# Side-chain replacements in a minibinder against a DUF2493 domain-containing protein

The target was a DUF2493 domain-containing protein from a Nitrospiraceae bacterium, possibly represented here by a single domain.

Target sequence: MMWYLVSGSRDFPDESLVRETIRRVVQSTDTLLHGGARGVDTWCAEEAKQCGATVLHRPARWETYGRSAGMQRNTDMLKEVVEQADPYHVFLFWDGQSRGTAHMLLMVRKRKLPHTLILPE

Starting minibinder, 68 residues: MLKLLNHVSEDDEYLFIFKRDGKQIFFFFNSKTGDYSVMNESGHSPKVSDEDIEEMMKIAKEVVKKMQ

In silico complex, binder last:
Amino acid sequence: MMWYLVSGSRDFPDESLVRETIRRVVQSTDTLLHGGARGVDTWCAEEAKQCGATVLHRPARWETYGRSAGMQRNTDMLKEVVEQADPYHVFLFWDGQSRGTAHMLLMVRKRKLPHTLILPE
Amino acid sequence: MLKLLNHVSEDDEYLFIFKRDGKQIFFFFNSKTGDYSVMNESGHSPKVSDEDIEEMMKIAKEVVKKMQ
């Protein structure tokens, strides 16, 4: 029973890489946590549902936080998985440019959390 | 040659995104301790020249100074 937190660039260019990664690791007894963004989040959620896993969606609260809502949602998801899951793993699908995924990478590295960074080939 | 594309920060931790010769170099910098590390597009430590490290460090310190 593993929790997977996924985050990634909206314009991550390799959909098949994302889907294959998730399909390879997610089992029906697992939970996948995502922020609901287009691209990576959506692809991961679809693959996890096909595996029969539990999928949890945490949308950004734009009304409350405005422009910082994406970062706040990411911070909140990270806190949730750290506090509530054992074991867990963070997958970051980063195009090497987007600020949101870069910030998530910085947070997981600072806190030395278990993670895998995936860049396009 | 070496071009700063963007950066993000959280407290004293910074990640600078550089580009050289079509390849990305990621520079992690702690503004409190001065510690740094470098990561390439494959997620590993690249071979970078001392000159590149000095330039990235110089740029990082200037950005930190502007943000304070």
């Amino acid at each position: 029973m593993m929790w997977y937190l996924v985050s990634g660039s909206r314009d991550f260019p390799d959909e098949s890489l994302v889907r294959e990664t998730i399909r390879r690791v997610v089992q029906s007894t697992d939970t996948l946590l995502h922020g609901g963004a287009r691209g990576v989040d959506t692809w991961c959620a679809e693959e996890a549902k096909q595996c029969g896993a539990t999928v949890l969606h945490r949308p950004a609260r734009w009304e409350t936080y405005g422009r910082s809502a994406g970062m706040q949602r990411n911070t909140d998801m990270l806190k949730e998985v750290v506090e509530q899951a054992d074991p867990y793993h963070v997958f970051l699908f980063w195009d090497g440019q987007s600020r949101g995924t870069a910030h998530m990478l910085l947070m997981v590295r600072k806190r030395k959390l278990p993670h895998t960074l995936i860049l396009p080939e | 040659m070496l071009k700063l594309l963007n950066h993000v920060s959280e407290d004293d931790e910074y990640l600078f995104i550089f580009k050289r010769d079509g390849k990305q170099i990621f520079f992690f910098f702690n503004s409190k301790t001065g510690d740094y590390s470098v990561m390439n597009e494959s997620g590993h430590s690249p071979k970078v020249s001392d000159e590149d490290i000095e330039e990235m460090m110089k740029i990082a310190k200037e950005v930190v100074k502007k943000m304070q």

The site comprised a target helix running from R99 to K110, strand residues W94 and L117, and loop residues including G96, Q97 and L119. The binder faced it with four strands. No experimental data were used, and all structures and binding effects were computational predictions. Each design was made from, and compared with, the best one so far, called the working design. Replacements always refer to the binder.

## V8A/M39G

V8A/M39G was a much poorer predicted binder than the starting design. Binder V8, in strand 1, had rested against target R99 and A102, and M39, in strand 4, against target L117. No reliable pose was obtained. Trimming both side chains may have removed too much nonpolar surface.

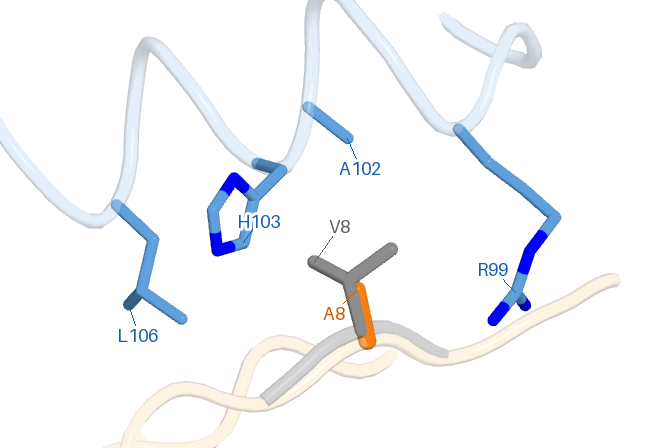
V8A near target R99, A102, H103 and L106, overlaid on the earlier pose, with the old side chain gray, the new one orange and target residues blue. Only one of the repeated predictions is pictured each time, with dashes for its possible hydrogen bonds; the text goes by what most predictions agree on, which may be fewer bonds.

## E13D/L15K

E13D/L15K was predicted to weaken binding severely, and its placement was uncertain. In strand 2, binder E13 had lain along target L106 and K110, and L15 against A102. Aspartate has a shorter reach, and lysine would bring charge to a nonpolar patch, so either could have been responsible.

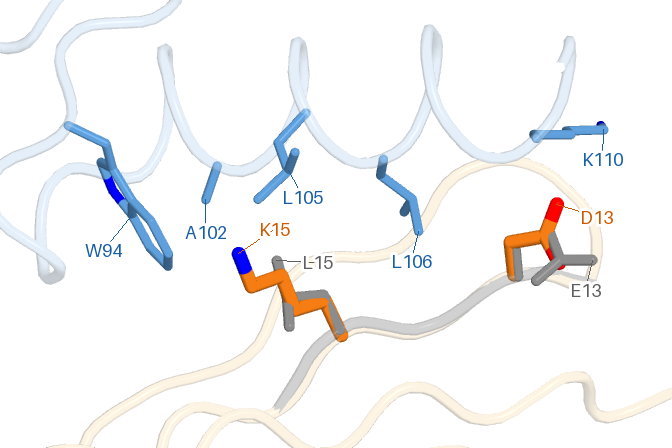
E13D and L15K, overlaid on the earlier pose, near target W94, A102, L106 and K110.

## I17T/F26L

I17T/F26L underperformed badly in silico. Binder I17, in strand 2, had met target W94 and Q97, while F26, in strand 3, had covered W94, G96 and L119. The variant could not be positioned with confidence, possibly because both replacements reduced the hydrophobic cover over the target tryptophan.

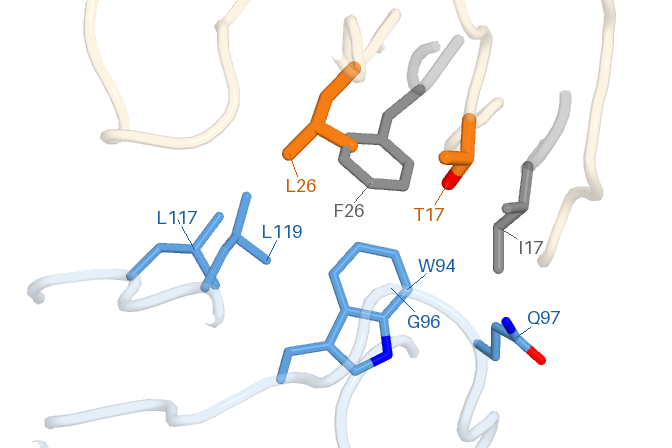
I17T and F26L beside target W94, G96, Q97 and L119.

## L15I

L15I alone produced a large predicted loss. The binder leucine had contacted target A102, whereas the isoleucine variant had no dependable pose. The two residues match in size and are both nonpolar, which suggested that shape mattered: isoleucine branches closer to the backbone and may fit this space poorly.

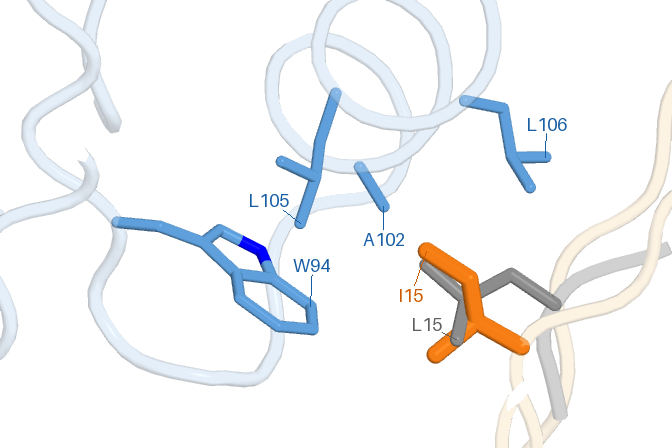
L15I among target W94, A102, L105 and L106.

## S9Y/L15F

Predicted affinity was far lower with S9Y/L15F, and the binding mode was unresolved. Binder S9, in strand 1, had only brushed target H103 and L106, while L15 had sat against A102. Either new aromatic ring could have crowded the target helix.

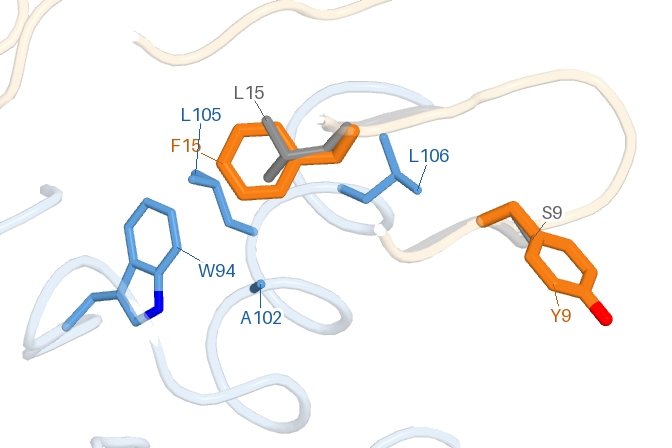
S9Y and L15F, overlaid on the earlier pose, with target W94, A102, L105 and L106.

## N6F/F28R

N6F/F28R was predicted to weaken binding greatly. Binder N6, in strand 1, had hydrogen-bonded to target R99, and F28, in strand 3, had nestled against L105, L106 and R109. No credible complex emerged. Phenylalanine cannot form the side-chain hydrogen bond, and arginine would place positive charge beside two leucines and another arginine.

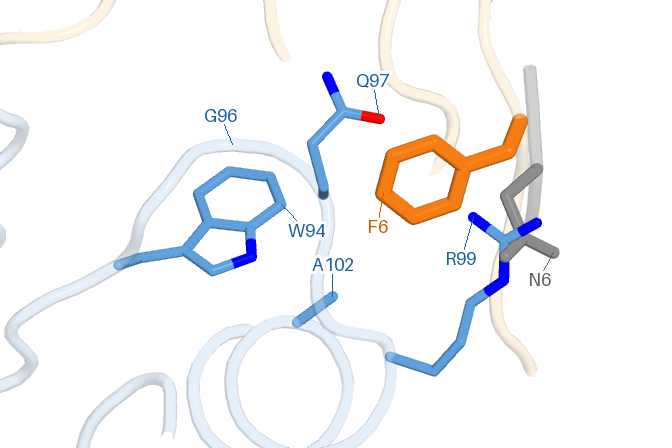
N6F near target W94, Q97, R99 and A102.

## V8D/Q24Y

V8D/Q24Y was a far poorer predicted binder and gave no trustworthy pose. Binder V8 had contacted target R99 and A102, while Q24, in strand 3, had skimmed the D95–Q97 loop. A short carboxylate may be hard to bury against the helix, although the bulkier tyrosine could also have contributed.

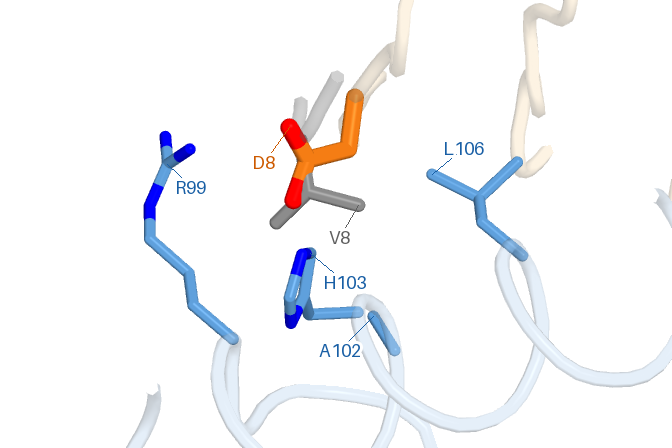
V8D facing target R99, A102, H103 and L106.

## S42K

S42K outperformed the starting design in silico and became the working design. The binder loop serine had grazed target L119, and the lysine extended this light contact to P120 and E121. Elsewhere, binder E10 stopped packing against target H103. Attraction to the target's acidic C-terminal end was a plausible explanation, although no salt bridge was seen.

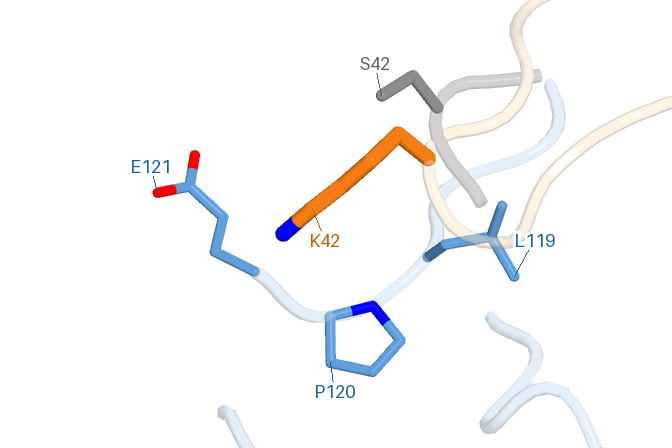
S42K next to target L119, P120 and E121.

## E10D/P46A

E10D/P46A gave a predicted gain, and both replacements were carried forward. In strand 1, binder E10 had hydrogen-bonded to target H103 and lain against M107, whereas D10 formed a salt bridge with K110. Loop position 46 made no persistent target contact as either residue. Binder F26 gained packing on target L119, and N6 lost its packing on R99. The new charge pair may have helped, but an indirect effect of P46A could not be excluded.

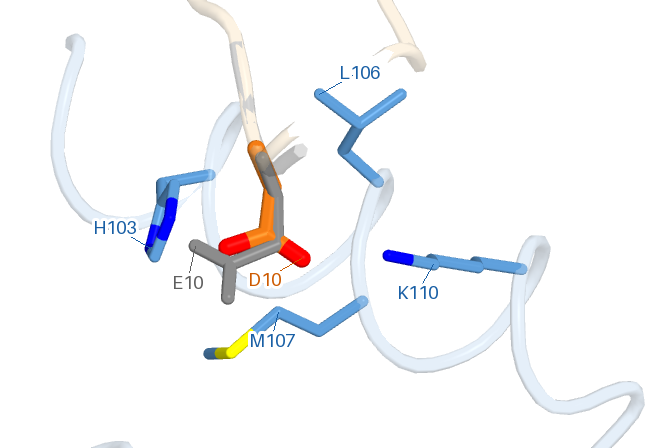
E10D alongside target H103, L106, M107 and K110.

## Q24R

Q24R left predicted affinity essentially unchanged and was not kept. Binder Q24 had hydrogen-bonded to the backbone of target G96. Arginine instead lay against G96 and bonded to Q97 and the D95 backbone. The target loop thus seemed to accept either long polar side chain, and the added contacts brought no net advantage.

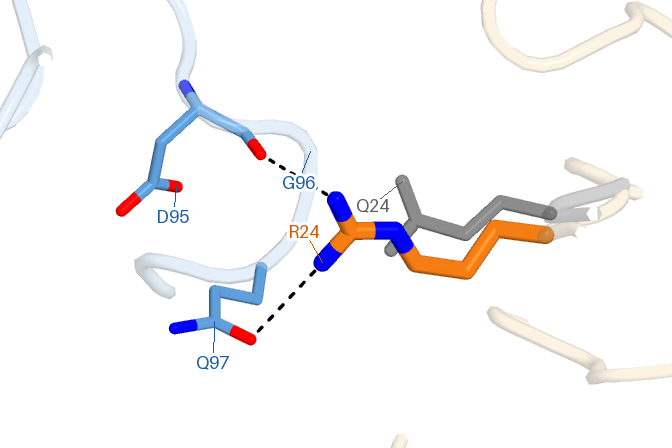
Q24R at target D95, G96 and Q97.

## Q24I/K42S

A large predicted loss followed Q24I/K42S. Isoleucine could not maintain the hydrogen bond to the target G96 backbone, and the restored serine did not stay in touch with L119. The binder also lost contacts from F26 to G96, S37 to R109 and M39 to L117, while L15 picked up L105 and F26 picked up L117. Undoing S42K probably cost something, so the effect of Q24I alone remained unknown.

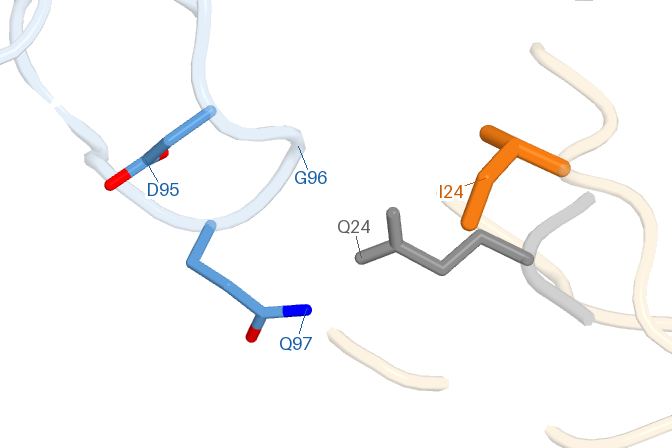
Q24I opposite target D95, G96 and Q97.

## V8I/F26P

V8I/F26P fell far behind the working design in silico, with no convincing pose. Binder V8 had fitted against target R99, A102 and L106, and F26 against W94, G96 and L119. Proline removes both the aromatic ring and a backbone hydrogen-bond donor, and may have disrupted strand 3. Whether isoleucine was tolerated at position 8 could not be judged.

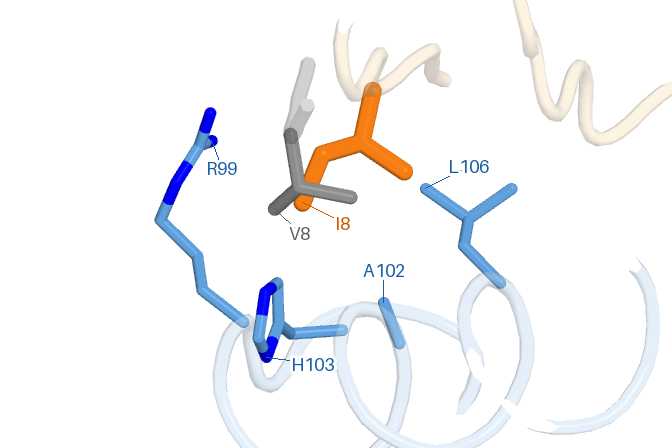
V8I beside target R99, A102, H103 and L106.

## F26I

With F26I alone, predicted affinity was much lower. Isoleucine still touched target W94 but no longer reached G96 or L119, and a new contact between binder L15 and target L105 did not compensate. A broad, flat ring appeared better suited to spanning this patch than a compact aliphatic side chain.

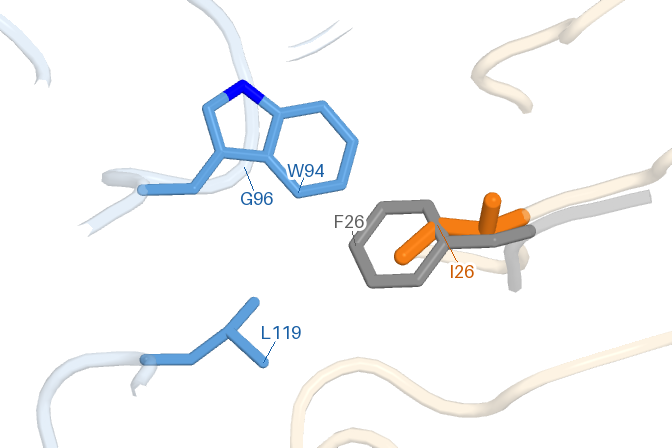
F26I with target W94, G96 and L119.

## N6Q/D10R

N6Q/D10R was predicted to weaken binding substantially. Binder position 6 exchanged its hydrogen bond to target R99 for one to the Q97 backbone. R10 lay against target M107, without the former salt bridge to K110. Binder D12 took over from D11 in pairing with K110, V8 gained target H103, and L15 left A102. Reversing a charge near K110 and releasing R99 were both plausible costs.

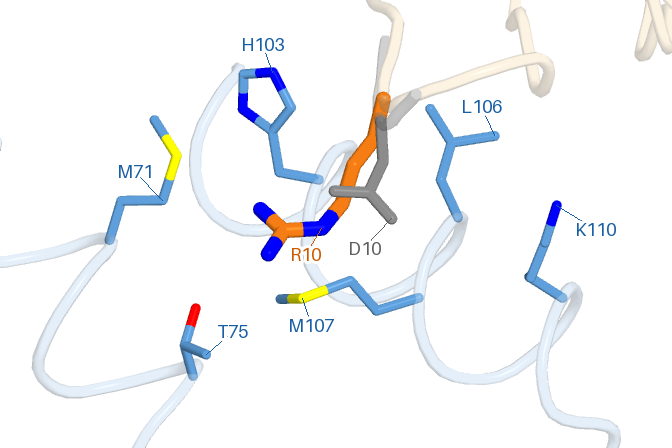
D10R near target H103, L106, M107 and K110.

## E41V/K42R

E41V/K42R underperformed by a wide margin in silico. Both binder loop positions made only glancing contact with target L119, before and after, although binder Q24 lost its hydrogen bond to the target G96 backbone. Position 42 stayed positively charged, and the contacts did not readily explain so large an effect.

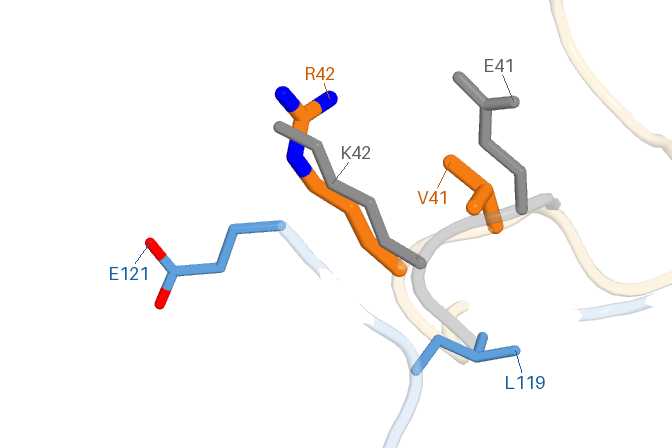
E41V and K42R close to target L119 and E121.

## N6D/E41N

N6D/E41N was a better predicted binder and became the working design. At binder position 6, the hydrogen bond to target R99 became a salt bridge, although the backbone of neighboring H7 no longer bonded to R99. N41, like the glutamate, only brushed target L119. Aspartate adds a complementary charge with almost no change in shape, making it a likely contributor, but removing negative charge at position 41 may also have helped.

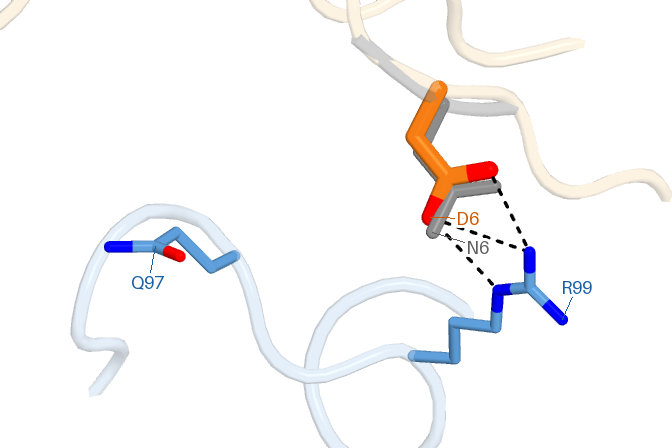
N6D with target Q97 and R99.

## V8A/F28V

V8A/F28V caused a large predicted loss, and the binder adopted a different pose. Binder V8 had engaged target R99, A102 and L106, whereas alanine merely grazed R67, M71 and R99. Of the target residues under F28 (L105, L106 and R109), valine kept only L106. The smaller side chains probably could not hold the binder in place on the helix.

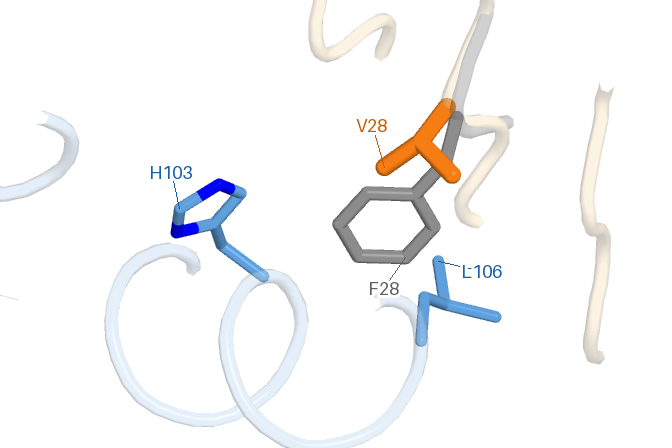
F28V near target H103 and L106, with the earlier binder overlaid on this design's pose.

## Y14N/F26Y

Y14N/F26Y performed about as well as the working design in silico and was not adopted. Binder position 14, in strand 2, lightly touched target L106 in both forms. Y26 kept target W94 and G96, gave up L119 and hydrogen-bonded to the G96 backbone. Binder Q24 lost its hold on G96 and L15 left A102, while V8 gained H103. The ring apparently preserved the main packing, with the hydroxyl substituting for the Q24 bond.

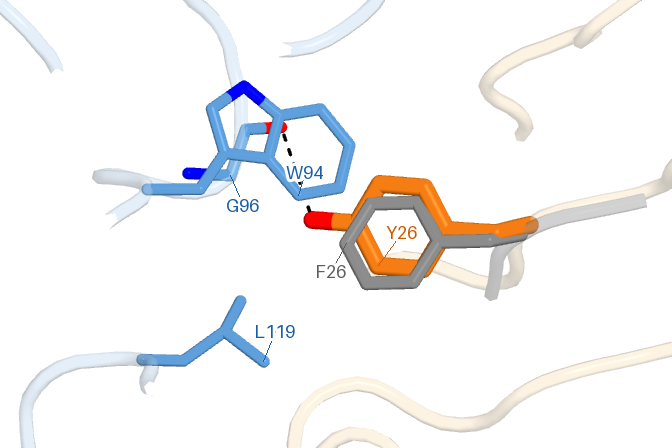
F26Y against target W94, G96 and L119.

## V8E/M39I

V8E/M39I made no appreciable difference to predicted affinity and was not retained. The pose, however, changed. Binder E8 packed against target R99 and formed a salt bridge with it, giving up the valine's contacts with A102 and L106. I39 met target W94, A102, L105 and L106, whereas methionine had touched L117. This suggested an alternative arrangement and did not show that either replacement suited the original one.

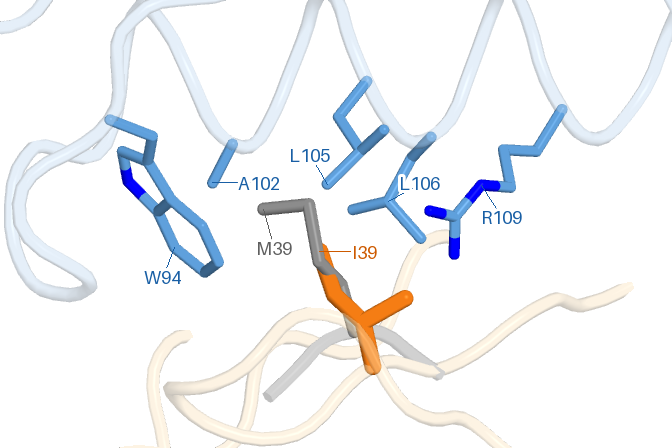
M39I near target W94, A102, L105 and L106, with the earlier binder overlaid on this design's pose.

## Final design and site preferences

The best design overall carried N6D/E10D/E41N/S42K/P46A. It was a far better predicted binder than the start, and its interface was modelled with confidence.

Final sequence: MLKLLDHVSDDDEYLFIFKRDGKQIFFFFNSKTGDYSVMNNKGHSAKVSDEDIEEMMKIAKEVVKKMQ

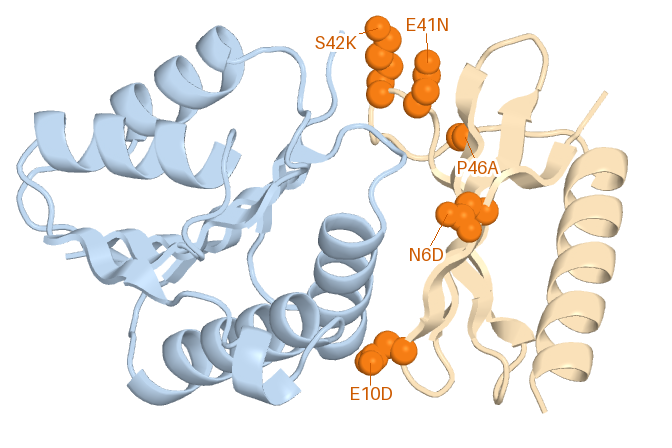
The final complex, with the target pale blue, the binder pale orange and side chains that differ from the start shown as orange spheres.

The predictions favored keeping the original hydrophobic center. In the final model, binder V8, L15 and F28 covered the target helix around A102, L105 and L106, while L15, I17 and F26 met W94 and M39 met L117. The clearest preferences were for leucine over isoleucine at position 15, and for an aromatic ring at position 26, where tyrosine was tolerated alongside Y14N. Support for V8, I17, F28 and M39 came only from paired replacements.

Around this center, the predictions favored acidic side chains facing the basic ends of the target helix: binder D6 paired with R99 and D11 with K110. Binder D10 bonded to target H103 in the final model, having paired with K110 earlier. Binder S37 hydrogen-bonded to target R109, glutamine or arginine at position 24 suited the backbone of the target loop, and lysine was preferred to serine at position 42, near the target's C-terminus.

On this computed evidence, the changes to avoid were shrinking the central side chains, branching close to the backbone at position 15 or 26 and, less certainly, placing positive charge at position 10, 15 or 28.